# An antibody Fv at the helical face of a PqqD family protein

A methionine stood out from one helix of the target, a PqqD family protein from the Bacteroidota/Chlorobiota group, with a phenylalanine about one turn away on either side. The starting antibody Fv was modelled over this face. All structures and binding effects described here were computed, and none was measured.

Target sequence: MRIKKSVAVSENGFVFDSSTGDSFNLNSIGREIVELMKNGSEQSEITQKIVERYEVEPAIFEQNLMDFQSMLKQFNLMEE

Starting Fv: VH: QVQLVQSGAEVKKPGASVKVSCKASGYDLIDHPTNWVRQAPGQGLEWMGWIYLRFNVINYAQKVQGRVTMTADTSTSTAYMDLRSLRSDDTAVYYCARVEYRDYAIVMDVWGQGTTVTVSS VL: DIVMTQTPLSLSVTPGQPASISCKSSQSLDNPDLGALLYWYLQKPGQPPQLLIYKASNRFSGVPDRFSGSGSGTDFTLKISRVEAEDVGIYYCMQGNWRPSTFGQGTKVEIK

In silico complex, binder last:
């Protein structure tokens, strides 16, 4: 649903969760997705904005987005 | 049609490094995470880490953190796993596997044939 | 780490007879959004693992319908309604609900 408040995302896409100490990197697309999620954007809104800005196939991106969000949940970066 | 082909078997001494390649065909490597999993002789499977190029996500299992590097070259459609400072308990078959999203779950749907790495004095 | 415990560790089956493998997790495998991310893999002799079941009960593409998965929480079962010679190998359960993903120790299925 939303990204945990303990998660910081840098301008360069570095992600750090102060509550767990976990970190990883994101590129510009990944960072933008996380920012949209922090602002409460829904799946369709995220897809629309990314597809408009990054020439990616919508159907392929939708699968990538679900993959990415499932992994964020696995990384324990999401609020309940 | 979707296929992962790994590099051949390696015999290494303790302290050496090994780099296993995993060439993907039938899909774009950027759009699917690649998992690395190993299996020591007579034992079960152990997850080592994964790389997802679309978003530049790289994550390693804590047991191998600091000794492993996972990279990929999209121009050759090849993922790599480099394991350094080899020890005898790194003797295993190393697999790459494609990650796919299916019915809101991530699955490892296609596996490479495996690369046997033997570490002995 | 979540411990996945399989029983039995070895199973000899007469061709055409059913087989059942249990997988228990040390913690509940529930995800409010995704459900139980419980997987079954088969590793045939000399081959890499292949996916049979995902999300506890969903059969992967191309997997014969004699394979079925069930369970929730901490208790999961893989059933083979009629074991065939090609089903020989080691069966692994895996959980994806808790990081890191972990595998059971495996169940070797043989034909007797």
């Amino acid at each position: 649903m939303r990204i945990k408040k303990s998660v910081a995302v840098s301008e360069n896409g570095f992600v750090f969760d102060s509550s767990t100490g976990d970190s990883f990197n994101l590129n510009s697309i990944g960072r933008e997705i996380v920012e949209l999620m922090k602002n409460g954007s829904e799946q369709s809104e995220i897809t629309q904005k990314i597809v408009e800005r990054y020439e990616v196939e919508p159907a392929i991106f939708e699968q990538n987005l679900m993959d990415f969000q499932s992994m964020l949940k696995q990384f324990n970066l999401m609020e309940e | 049609q979707v296929q992962l082909v790994q590099s051949g078997a390696e015999v290494k001494k303790p302290g050496a490094s090994v780099k296993v390649s995993c060439k993907a065909s039938g899909y774009d490597l950027i759009d699917h995470p690649t998992n690395w999993v190993r299996q020591a002789p007579g034992q079960g499977l152990e997850w080592m880490g994964w790389i997802y190029l679309r978003f530049n996500v790289i994550n390693y299992a804590q047991k191998v953190q600091g000794r492993v590097t996972m990279t990929a070259d999209t121009s050759t459609s090849t993922a790599y796993m480099d394991l350094r400072s080899l020890r005898s308990d790194d003797t295993a078959v190393y697999y790459c596997a494609r990650v796919e999203y299916r019915d809101y779950a991530i699955v490892m749907d296609v596996w490479g044939q495996g690369t046997t790495v033997t570490v002995s004095s | 780490d979540i411990v996945m415990t399989q029983t039995p560790l070895s199973l000899s089956v007469t061709p055409g007879q059913p087989a059942s493998i249990s997988c228990k997790s040390s913690q509940s495998l529930d995800n409010p959004d995704l459900g139980a991310l419980l997987y079954w893999y088969l590793q045939k002799p000399g081959q890499p693992p292949q996916l049979l079941i995902y999300k506890a009960s969903n059969r992967f593409s191309g997997v014969p319908d004699r394979f079925s998965g069930s369970g929730s929480g901490t208790d999961f079962t893989l059933k083979i309604s009629r074991v065939e010679a090609e089903d020989v190998g080691i069966y692994y359960c895996m959980q994806g609900n808790w990081r890191p993903s972990t595998f059971g120790q495996g169940t070797k299925v043989e034909i007797k």

Binder residues are marked HC (heavy chain) or LC (light chain), and unmarked residues belong to the target. Numbering is sequential along each chain and follows no antibody scheme. Each mutant was made from, and compared with, the best design so far, called the reference.

At the start, HC W50 lay against the methionine, M71, and against F75. HC F55 sat among I29, G30, I33, N64 and F68, its backbone hydrogen-bonded to that of N27. HC Y52 and HC Y101 both met D67, while LC D33 formed a salt bridge with K73.

## The helix around M71

Predicted affinity for the HC Y101F mutant was greatly improved. In CDR-H3, the tyrosine had rested on M66, D67 and S70, whereas phenylalanine exchanged M66 for M71. HC Y104 also gained contacts with S70, K73 and Q74, although HC Y52 left D67 and HC R54 lost its hydrogen bond to N64. Removing the hydroxyl may have let the ring settle against the nonpolar methionine. This mutant became the reference.

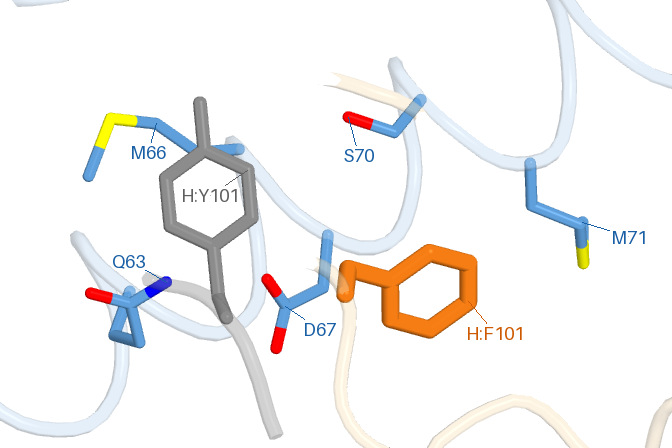
HC Y101F beside M66, D67, S70 and M71, with the old side chain gray, the new one orange and target residues blue. Throughout, dashed lines are the polar contacts of just the one model drawn; only those that persist from model to model count as bonds in the text.

The LC L37H mutant was predicted to associate with the target about as readily as the reference. The CDR-L1 leucine had only grazed Q74, and histidine formed a hydrogen bond to it. Such a bond may do little more than replace one made with water. The mutation was not retained.

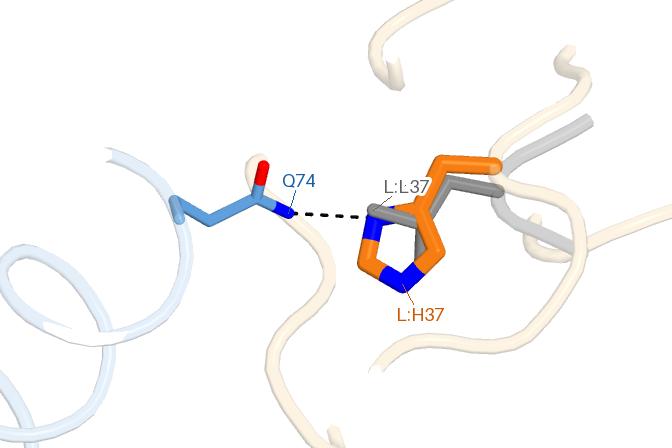
LC L37H beside Q74.

In the HC Y52W mutant, computed recognition of the target was better than in the reference. The CDR-H2 tyrosine had been resting on M71, while tryptophan spanned D67, F68 and M71, and HC R54 recovered its hydrogen bond to N64. The larger ring probably covered the nonpolar face of the helix more completely. This mutation joined HC Y101F in the reference.

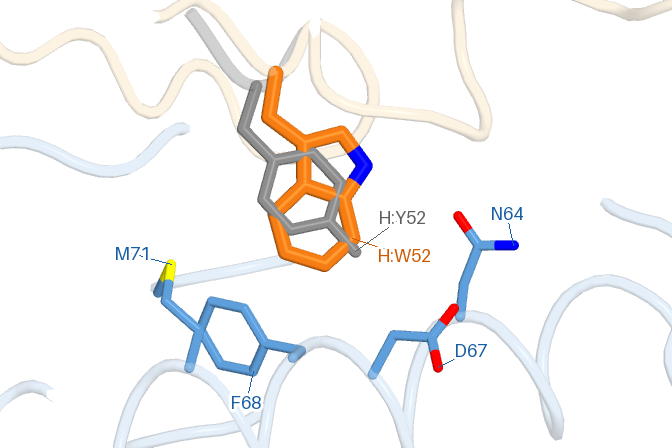
HC Y52W with N64, D67, F68 and M71.

## The F68 pocket and the CDR-H3 contact

Predicted affinity for HC F55L combined with HC Y104Q was severely compromised. Leucine preserved the backbone bond to N27 and the contacts with I29 and F68, but no longer reached I33 or N64. In CDR-H3, glutamine stayed on S70 and replaced the tyrosine's packing against K73 with a hydrogen bond. LC N31 gained hydrogen bonds to N76 and the K73 backbone, while HC R54 lost its bond to N64. An underfilled pocket was a plausible cause, although the effects of the two mutations could not be separated. Neither was kept.

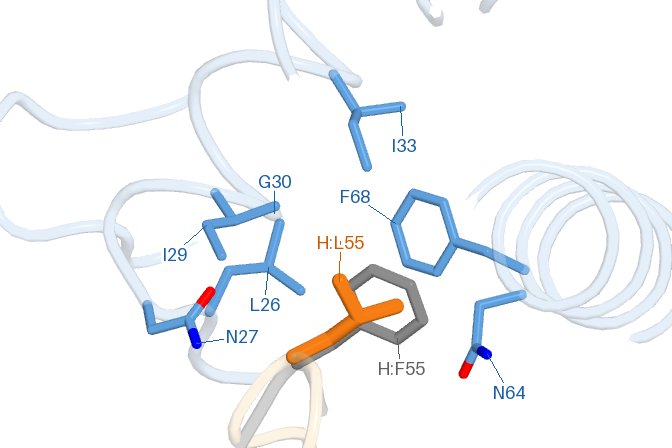
HC F55L among N27, I29, I33, N64 and F68.

The mutant carrying HC F101Y and HC Y104G was expected to associate less readily than the reference. The restored tyrosine touched D67 and S70 but not M71, and glycine gave up K73 while scarcely reaching S70. LC N31 gained a hydrogen bond to the K73 backbone, and the bond from HC R54 to N64 disappeared. Reduced coverage of the helix by either mutation could have been responsible, and the pair was set aside.

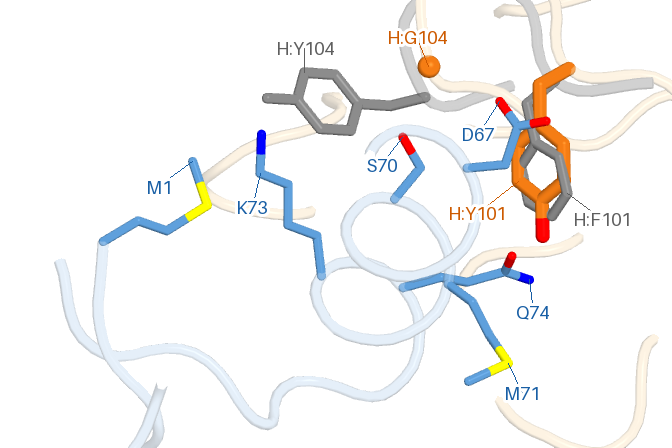
HC F101Y and HC Y104G along D67, S70, M71, K73 and Q74.

In the HC F55K mutant, predicted recognition was far poorer than in the reference. Phenylalanine had nestled against I29, I33, N64 and F68, but the lysine mutant could not be placed reliably, so its contacts were unknown. The cost of burying a charge in a largely nonpolar pocket offered a likely explanation. HC F55 was retained.

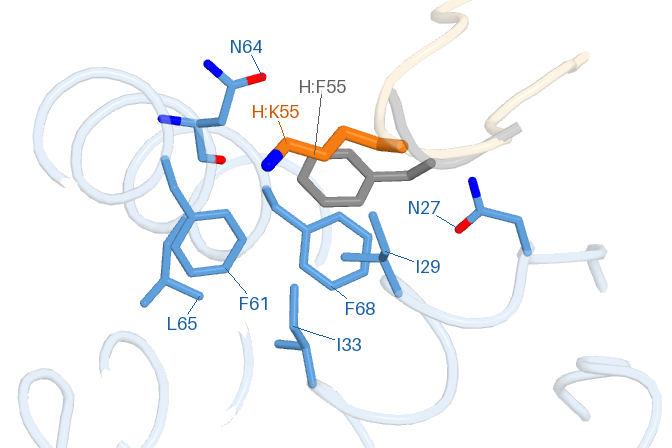
HC F55K, laid onto the pose of the reference, near N27, I29, I33, N64 and F68.

Computed affinity for HC F101L fell sharply. Leucine remained against D67 and S70 but lost M71, and the disappearance of a close approach between the like charges of LC D33 and E80 did not compensate. Hydrophobicity alone seemed insufficient here, perhaps because a branched side chain could not lie along the helix as a flat ring did. The reference was unchanged.

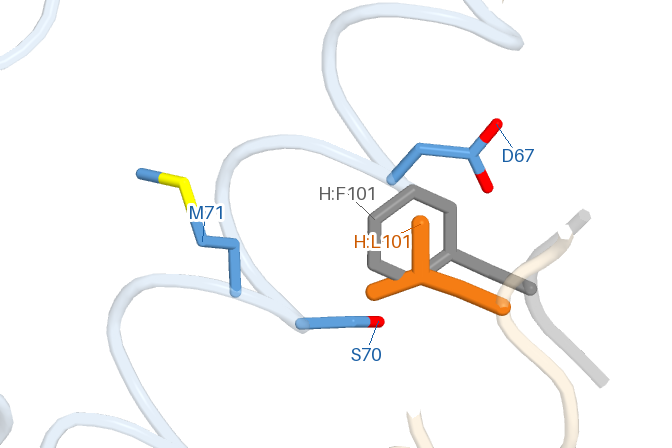
HC F101L beside D67, S70 and M71.

With HC F101Y alone, the Fv was predicted to associate much less readily than the reference. Tyrosine touched D67, S70 and M71 just as phenylalanine had, although HC Y104 lost its contact with K73. The hydroxyl may have been awkward to accommodate in this setting, but the contacts did not explain so large a decline. Phenylalanine stayed.

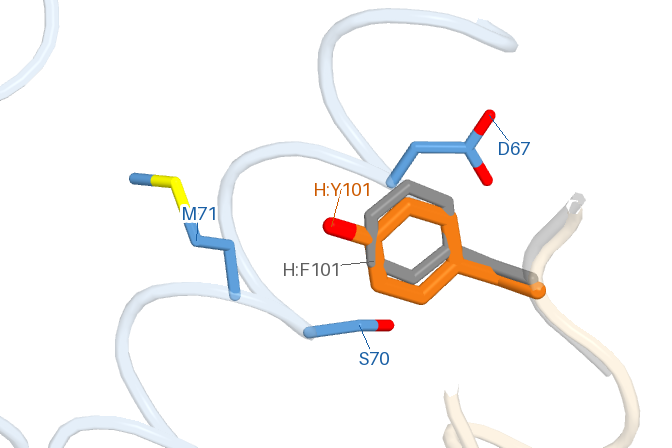
HC F101Y against D67, S70 and M71.

## Heavy-chain contacts from I60 to F75

In the mutant pairing HC D31N with HC Y104G, modelled recognition was improved over the reference. The CDR-H1 aspartate had lain against N64 and hydrogen-bonded to it, whereas asparagine only brushed I60 and N64. Glycine again surrendered the tyrosine's packing on S70 and K73. Meanwhile, LC N31 gained hydrogen bonds to N76 and the K73 backbone.

Both mutated positions thus lost contact, so the benefit may have been indirect, with removal of a bulky ring letting CDR-L1 settle closer. Consistent with this, HC F101Y had cost less when accompanied by HC Y104G than alone. The share of each mutation in the present gain nevertheless remained unresolved, and both entered the reference.

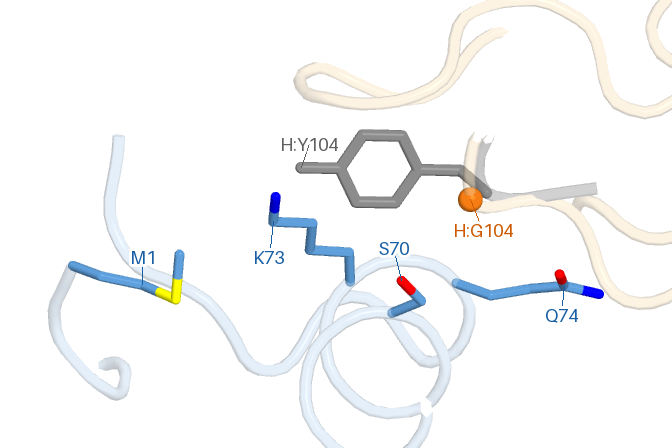
HC Y104G near S70, K73 and Q74.

Predicted affinity for HC F101Y on this new background was compromised. Both rings contacted D67, S70 and M71, and nothing changed elsewhere, so the contacts offered no explanation. A penalty for partly shielding the hydroxyl from water remained possible. The mutation was not adopted.

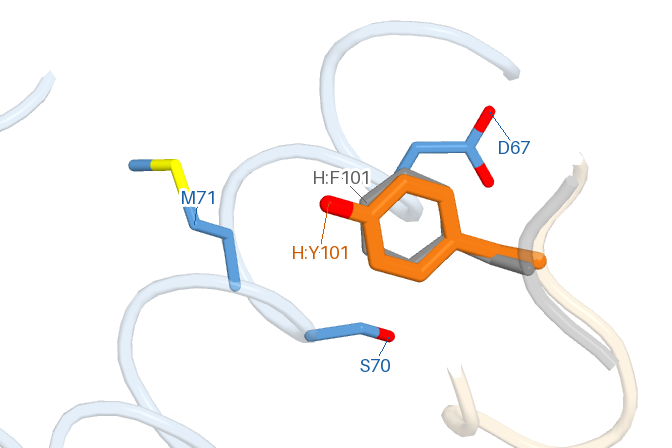
HC F101Y with D67, S70 and M71.

The HC W50Y mutant was computed to associate far less readily than the reference. At this CDR-H2 position, tyrosine met M71 and F75 as tryptophan had, so no lost partner accounted for the result. The broader indole may have covered these nonpolar side chains more closely than a phenol could. Tryptophan was kept.

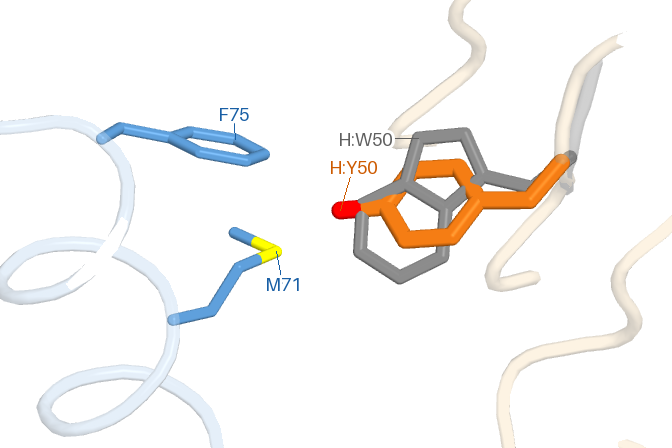
HC W50Y beside M71 and F75.

In the HC W52H mutant, predicted recognition was much poorer than in the reference. Tryptophan had bridged D67, F68 and M71, whereas histidine made no persistent contact. New contacts from HC F55 to G30 and HC V57 to F68, and a hydrogen bond from LC Y39 to Q74, did not make up the loss. Together with the earlier tyrosine, the small, polar histidine suggested that this position favored a large aromatic surface. The reference stood.

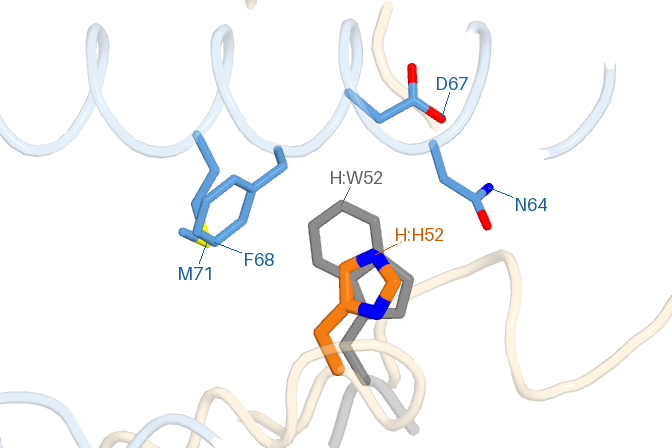
HC W52H near N64, D67, F68 and M71.

## The target's loops and the adjoining surface

Computed affinity for HC N56G together with LC D33W was improved. The CDR-H2 asparagine had rested on N27, and glycine only skimmed N25, L26 and N27. In CDR-L1, the aspartate had touched K73 but also lain near the negatively charged E80. Tryptophan kept K73 and extended across M78, E79 and E80. It plausibly replaced a repulsion with broad packing, while glycine may have eased the turn beside HC F55. Neither mutation was tested alone, and both were carried into the reference.

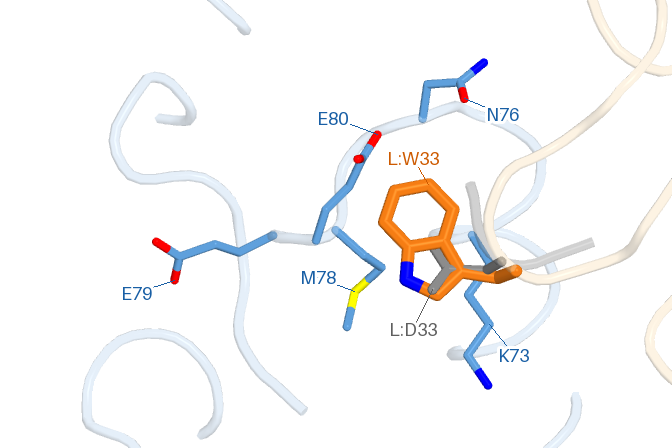
LC D33W with K73, N76, M78, E79 and E80.

The HC F101Y mutant of this design was expected to associate about as readily as the reference. Contacts with D67, S70 and M71 persisted, although a backbone hydrogen bond between HC I106 and Q74 was lost. The cost of the hydroxyl therefore appeared to depend on the surrounding design, in a way the contacts did not reveal. With no predicted gain, phenylalanine remained.

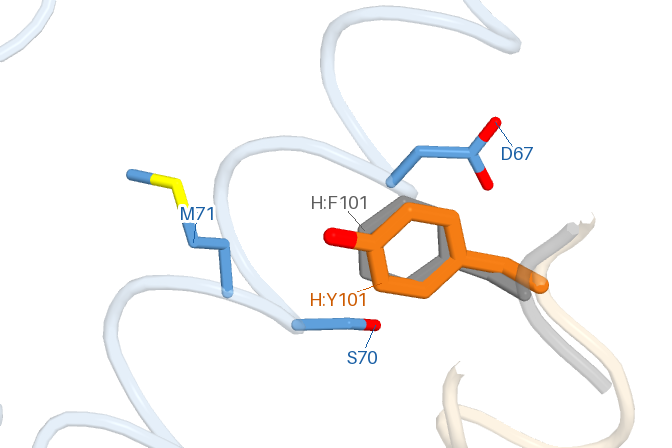
HC F101Y alongside D67, S70 and M71.

In the LC R99I mutant, modelled recognition was roughly equal to that of the reference. The CDR-L3 arginine had formed a salt bridge with D22 and leaned on F75. Isoleucine lost the bridge but kept F75, which HC I106 now also touched. Either the bridge contributed little or the added nonpolar contact offset its loss. Arginine was retained.

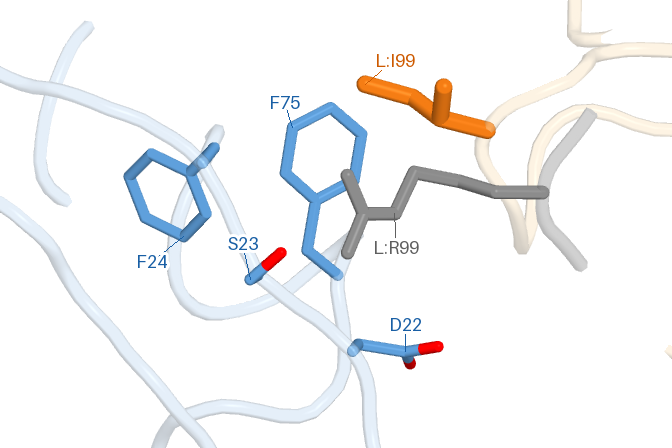
LC R99I near D22, S23, F24 and F75.

## The interface as a whole

The best design carried HC D31N, HC Y52W, HC N56G, HC Y101F, HC Y104G and LC D33W. It was predicted to bind far better than the starting Fv, and its interface was modelled with confidence.

Final Fv: VH: QVQLVQSGAEVKKPGASVKVSCKASGYDLINHPTNWVRQAPGQGLEWMGWIWLRFGVINYAQKVQGRVTMTADTSTSTAYMDLRSLRSDDTAVYYCARVEFRDGAIVMDVWGQGTTVTVSS VL: DIVMTQTPLSLSVTPGQPASISCKSSQSLDNPWLGALLYWYLQKPGQPPQLLIYKASNRFSGVPDRFSGSGSGTDFTLKISRVEAEDVGIYYCMQGNWRPSTFGQGTKVEIK

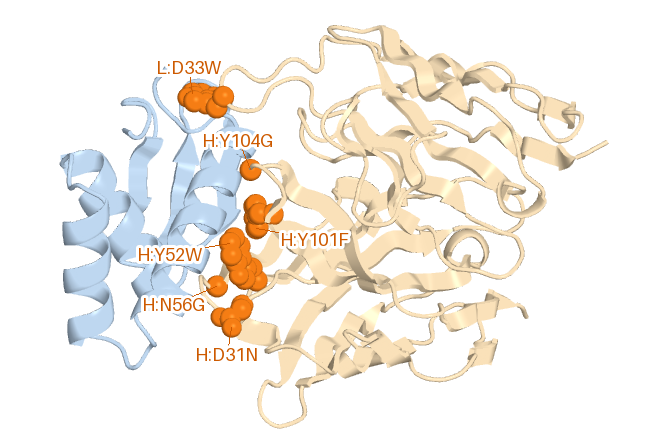
The whole final complex, with the target pale blue, the binder pale orange and side chains that differ from the start as orange spheres.

The predictions favored an aromatic core over F68, M71 and F75, with tryptophans at HC 50 and HC 52 and phenylalanine at HC 101. Tyrosine at HC 101 was at best equivalent, and only in one background. They also favored HC F55 in the pocket lined by I29, I33 and F68, with its backbone bonded to N27. Around this core, the preferred changes came as pairs: LC W33 over the M78 to E80 loop with HC G56, and HC G104 with HC N31.

The models argued against smaller rings at HC 50 and HC 52, leucine at HC 101, and lysine at HC 55. Leucine at HC 55 was also suspect, though tested only in a pair. Adding a hydrogen bond at LC 37 or removing a salt bridge at LC 99 made little difference, so predicted binding seemed to depend more on well-fitted aromatic surface than on either polar contact.